Design review of a minibinder against ribosome-binding factor A

The target is bacterial ribosome-binding factor A.

Target sequence: MSRRRWGDPLARDPKRRQARVNDLIRRNLSLILEREYRDQLAAMATVTEVRITGDLRHARVFVAVTAEPERQEQTIRRLKELSPELRSLLGREIILKHVPSLEFILDLSAERARRIEELLQGYDSEAEHDDHND

Starting binder sequence: MYVVRSPDPERLRRLFKEFLDGRPDDDVFAQVEGGNTSIIIRDLDDEEDDEEVYREFKRFLEQQ

All structures and effects described here were computed, not measured, with each outcome drawn from a comparison of predicted interfaces.

The first step, D49S in the binder's second helix, was predicted to be harmless. Asp49 had formed a salt bridge with target Arg4, whereas serine made no lasting contact. That charge pair therefore appeared dispensable, as exposed salt bridges often are. With nothing gained overall, the starting design remained the current lead.

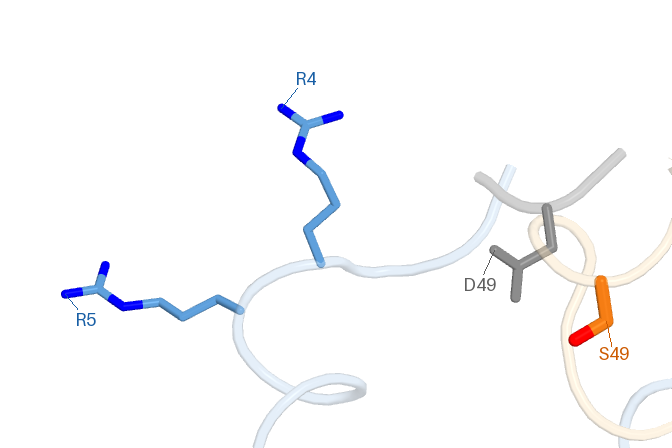
D49S is shown near target Arg4 and Arg5, with the old side chain gray, the new one orange and target residues blue. Throughout, dashed lines are the polar contacts of just the one model drawn; the text counts only contacts that most of the models share.

The next step, Q31E/E47D/E62A, was predicted to be helpful and became the current lead. On the binder's second strand, Glu31 kept the packing that glutamine had made against target Leu24 and added a salt bridge with target Arg27. In the second helix, the shorter Asp47 preserved a salt bridge with target Arg20, while position 62 had no steady contact before or after. The new charge pair was a plausible source of the gain, but this step could not separate the substitutions.

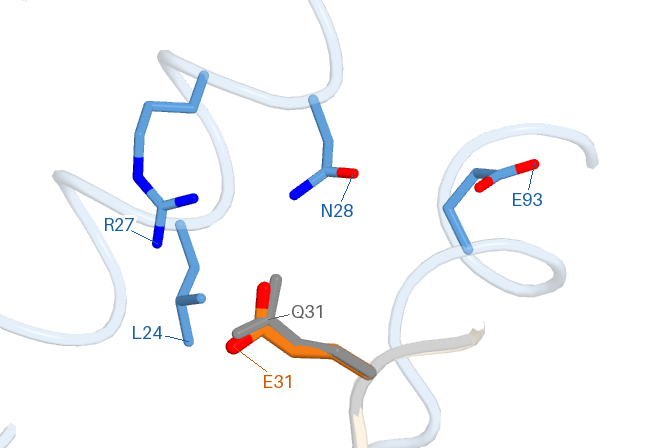
Q31E is shown with target Leu24, Arg27, Asn28 and Glu93.

V32L, on the second strand, was predicted to be harmful and was dropped. Binder Val32 had formed a backbone hydrogen bond with target Glu93 and packed against both Glu93 and Ile95. Leucine kept the Glu93 contacts but lost Ile95. Valine's compact, beta-branched shape favors strands and probably fitted this spot better.

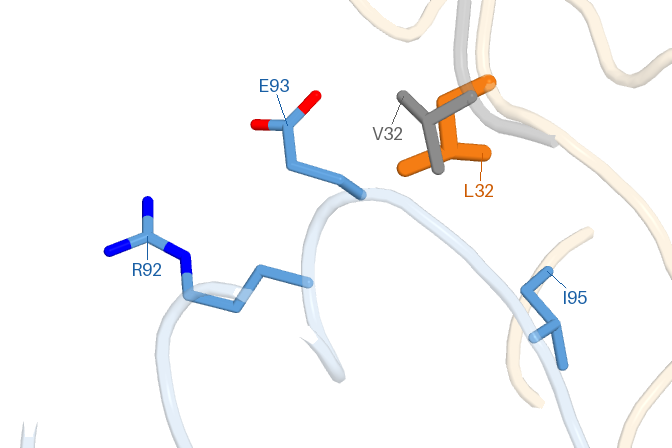
V32L is shown with target Arg92, Glu93 and Ile95.

The prediction for E56N, in the binder's second helix, was also harmful. Neither side chain made a steady target contact, so the interface offered no direct explanation. Removing a negative charge opposite an arginine-rich surface may have mattered, as may asparagine's weaker preference for helices.

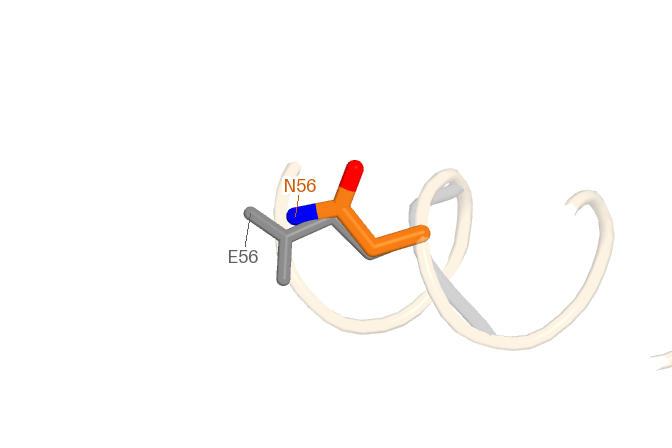
E56N is shown with the old binder laid onto the new pose and no target residue close enough to draw.

L44E, in the loop after the binder's third strand, was predicted to be harmful. Leu44 had packed against target Arg20 and Val21 and made a backbone hydrogen bond to Arg20. Glutamate lost these contacts and lay near the like charge of target Asp23, and the binder shifted its pose. Despite the nearby arginines, this position seemed to need a hydrophobic side chain.

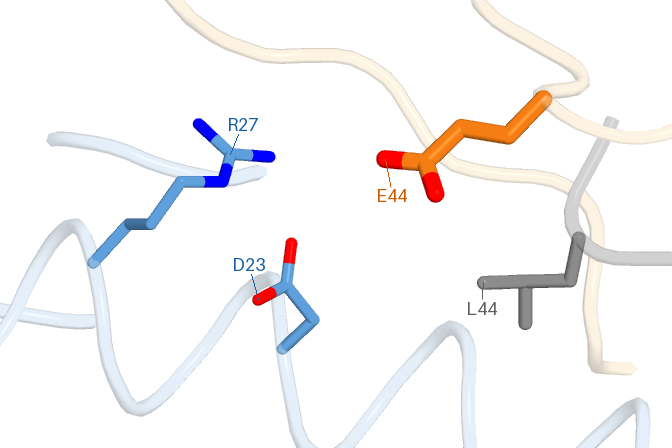
L44E is shown with target Asp23 and Arg27, with the old binder laid onto the new pose.

Returning to binder position 56, E56R was predicted to be very harmful. Arginine packed against target Trp6, where glutamate had made no steady contact, but salt bridges from binder Asp27 to target Arg17 and from binder Asp45 to target Arg12 disappeared. Removing the charge had hurt and reversing it hurt more, which suggested that Glu56 helped through longer-range attraction to the basic target.

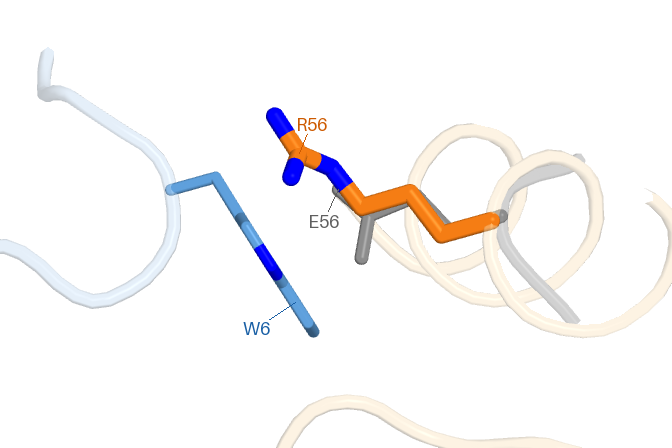
E56R is shown with target Trp6.

N36G, in a binder loop, was predicted to be helpful and was carried forward. Neither residue contacted the target steadily. Elsewhere, binder Arg13 went from an unfavorable charge encounter with target Arg92 to packing against it and hydrogen bonding to the backbone of target Gly91 and Arg92. Glycine tolerates backbone angles that strain other residues, so it may have eased the turn, though any link to Arg13 was indirect.

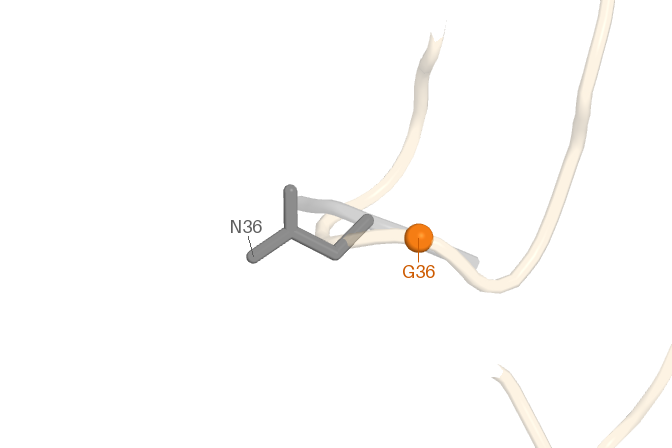
N36G is shown with no target residue close enough to draw.

E48L, in the second helix, was predicted to be harmful. Binder Glu48 had paired with target Arg4 in the starting design but had no steady partner in the current lead, and leucine found none either. Binder Arg13 lost its hydrogen bond to target Gly91, and binder Glu31 its packing on target Leu24. No local contact explained the result, although the loss of another acid fitted the pattern at position 56.

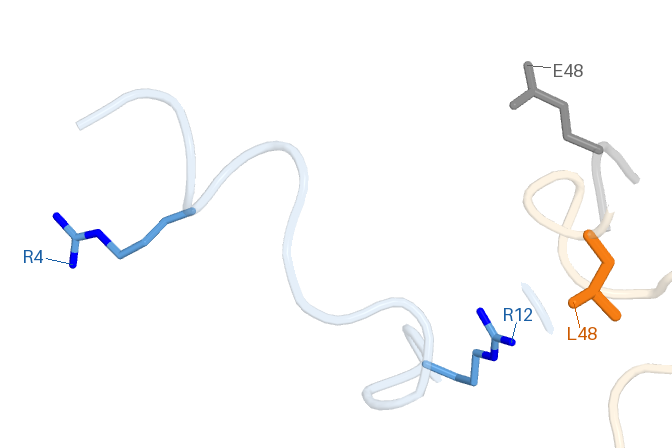
E48L is shown with target Arg4 and Arg12.

The combination L20W/A30Y/E52D was predicted to be very harmful, and the binder could no longer be placed on the target with confidence. In the current lead, Leu20 of the first helix packed against target Ile95, Leu96 and Lys97, and Ala30 of the second strand formed a backbone hydrogen bond with Ile95. Binder Glu52, in the second helix, had no steady contact. Large aromatic rings may have crowded the area around Ile95, but no single substitution could be blamed.

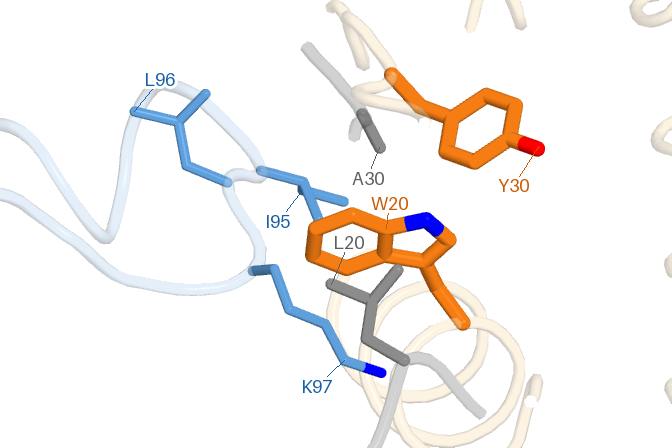
L20W and A30Y are shown with target Ile95, Leu96 and Lys97.

R42S, on the binder's third strand, was predicted to be harmless, and the current lead stayed as it was. Arginine had only grazed target Arg20, and serine did the same. Removing a positive charge evidently brought no benefit at such a marginal contact.

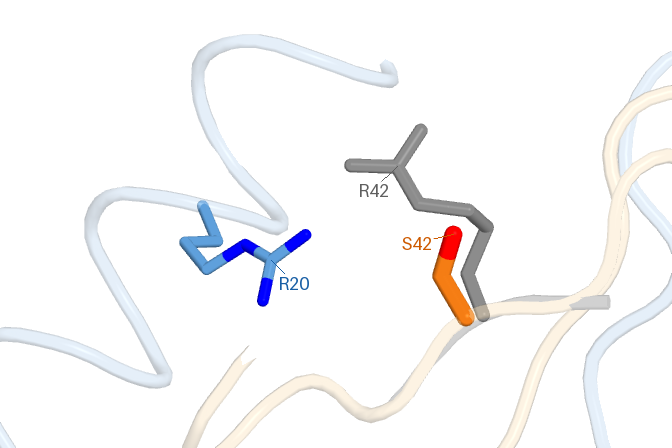
R42S is shown with target Arg20.

By prediction, E31A was very harmful. Binder Glu31 had packed against target Leu24 and formed a salt bridge with target Arg27, whereas alanine lost both and merely brushed target Glu93. This isolated the value of the side chain, which probably offered both the length to reach the leucine and the charge to meet the arginine. It did not show which property mattered more.

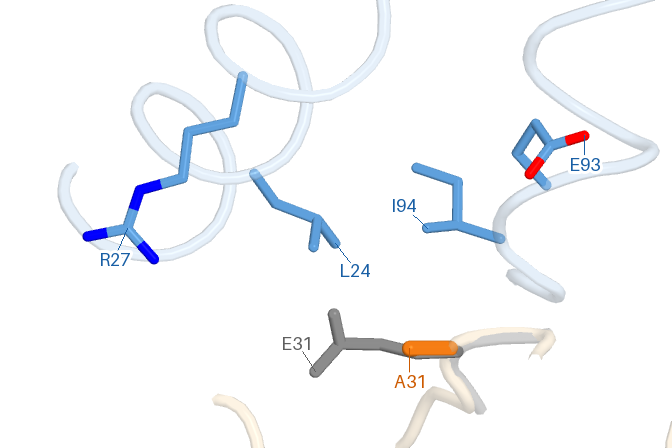
E31A is shown with target Leu24, Arg27, Glu93 and Ile94.

F16L, in the binder's first helix, was predicted to be harmful. Both residues packed against target Ile95, while polar contacts rearranged among the acids in the binder's loops. The larger phenylalanine ring may have covered Ile95 more fully or supported the binder's core better, though the contacts alone did not settle this.

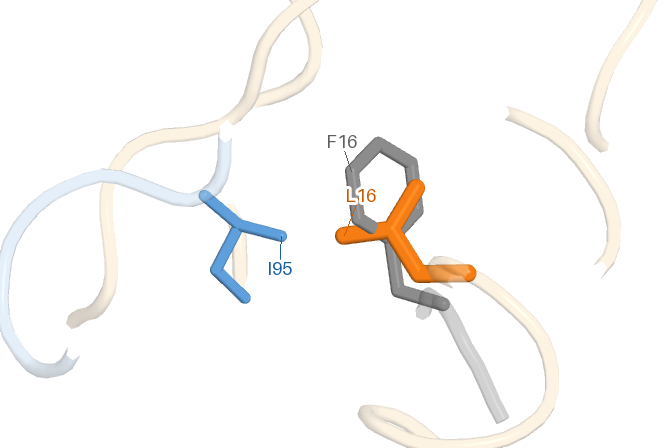
F16L is shown with target Ile95.

R23D/V28I/E52V was predicted to be harmful as a set. In the loop after the first helix, binder Arg23 had made a backbone hydrogen bond to target Lys97, but aspartate only skimmed target Arg5 and Lys97. Strand position 28 traded a faint contact with target Ile95 for one with Trp6, and binder Val52 newly packed against that tryptophan. Binder Asp25 also lost its backbone hydrogen bond to Lys97. The loop's looser hold may have contributed, and as with E56R, reaching Trp6 did not bring a net gain.

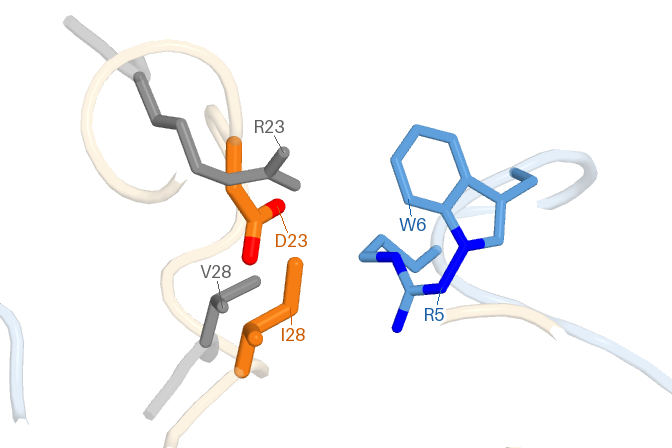
R23D and V28I are shown with target Arg5 and Trp6.

A harmful effect was predicted for R13P in the first helix. Proline still packed against target Ile95, but lost the arginine's packing on target Arg92 and its hydrogen bonds to the backbone of Gly91 and Arg92. Proline can neither reach nor donate to those carbonyls, and it may also have distorted the helix.

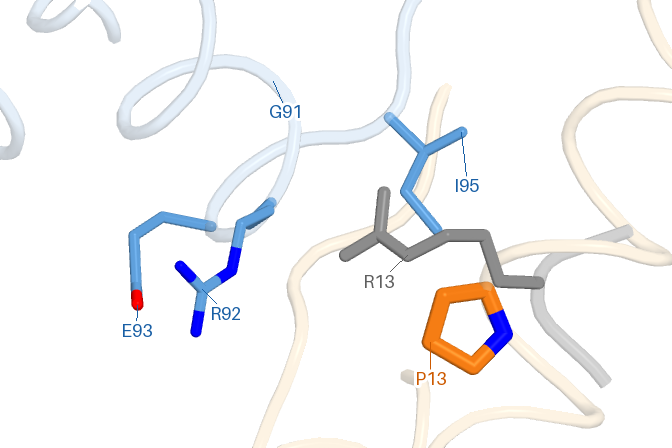
R13P is shown with target Gly91, Arg92, Glu93 and Ile95.

D43S, on the third strand, was predicted to be very helpful and became the current lead. Serine kept the aspartate's backbone hydrogen bond to target Arg20, and the changes appeared elsewhere. Binder Lys17 gained packing on target Ile95, and binder Asp25 and Asp26 engaged target Arg17 in place of binder Asp27, while binder Glu31 lost its packing on target Leu24. Serine may have suited the strand better or relieved crowding among the binder's acids. Similar rearrangements had accompanied harmful steps, however, so the contacts did not explain the size of the gain.

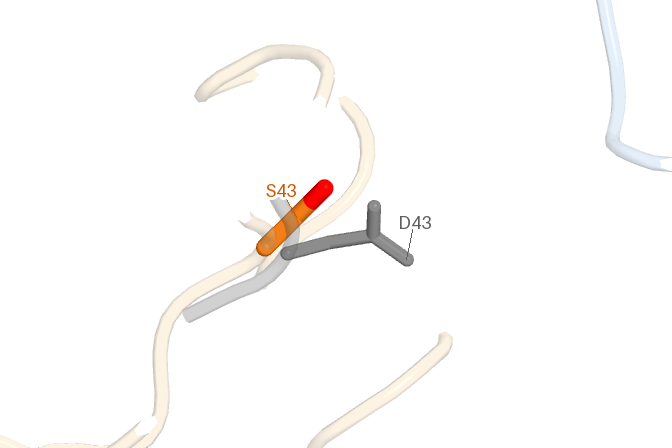
D43S is shown with no target residue close enough to draw.

L20Q/D26Q/R42D was predicted to be very harmful. Binder Gln20 hydrogen bonded to the backbone of target Ile95 and still touched Lys97, but gave up leucine's packing on Ile95 and Leu96. In the following loop, Gln26 replaced the aspartate's backbone hydrogen bond to target Arg17 and its packing on target Leu56 and Lys97 with a backbone hydrogen bond to Lys97. Binder Asp42 turned a like-charge encounter with target Arg20 into a salt bridge. The new polar contacts apparently could not make up for the lost packing, though the substitutions were not tested separately.

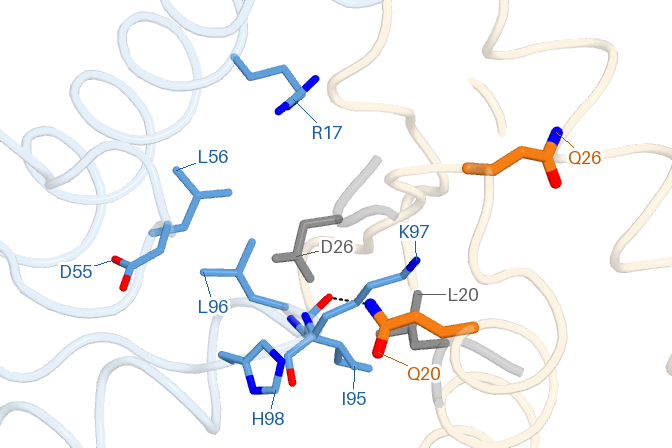
L20Q and D26Q are shown with target Arg17, Asp55, Leu56, Ile95, Leu96, Lys97 and His98.

The best design overall carried Q31E/N36G/D43S/E47D/E62A. It was predicted to be much better than the starting design, and its interface was modelled with confidence.

Final binder sequence: MYVVRSPDPERLRRLFKEFLDGRPDDDVFAEVEGGGTSIIIRSLDDDEDDEEVYREFKRFLAQQ

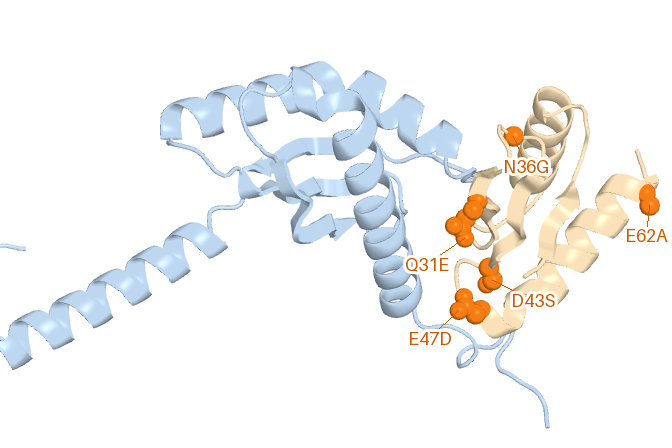
The whole final complex is shown with the target pale blue, the binder pale orange and the side chains that differ from the start as orange spheres.

The predictions favored a binder that grips the target from Gly91 to Lys97, centered on Ile95. Binder Ala30 and Val32 paired with that backbone, Phe16, Lys17 and Leu20 packed against Ile95, and Arg13 bonded to the backbone of Gly91 and Arg92. The preferred side chains were long and hydrogen-donating at 13, aromatic at 16 and beta-branched at 32. Leucine at 20 and alanine at 30 looked worth keeping, although they were only changed in combinations. Binder Phe29, never varied, covered target Leu24 and Leu96.

On the target's arginine-rich helix, the predictions favored hydrophobic Leu44 against Val21, with binder Asp25 and Asp45 meeting Arg17, Asp46 meeting Arg16 and Asp47 meeting Arg20. Glutamate was strongly preferred to alanine at binder position 31, although its contacts were not steady in the final model. Acids were also favored at 48 and 56, yet serine did better than aspartate at 43, and glycine better than asparagine at 36. The predictions argued against a charge at 44, a positive residue at 56, proline at 13, and trading packing around target Ile95 for bulk or polarity.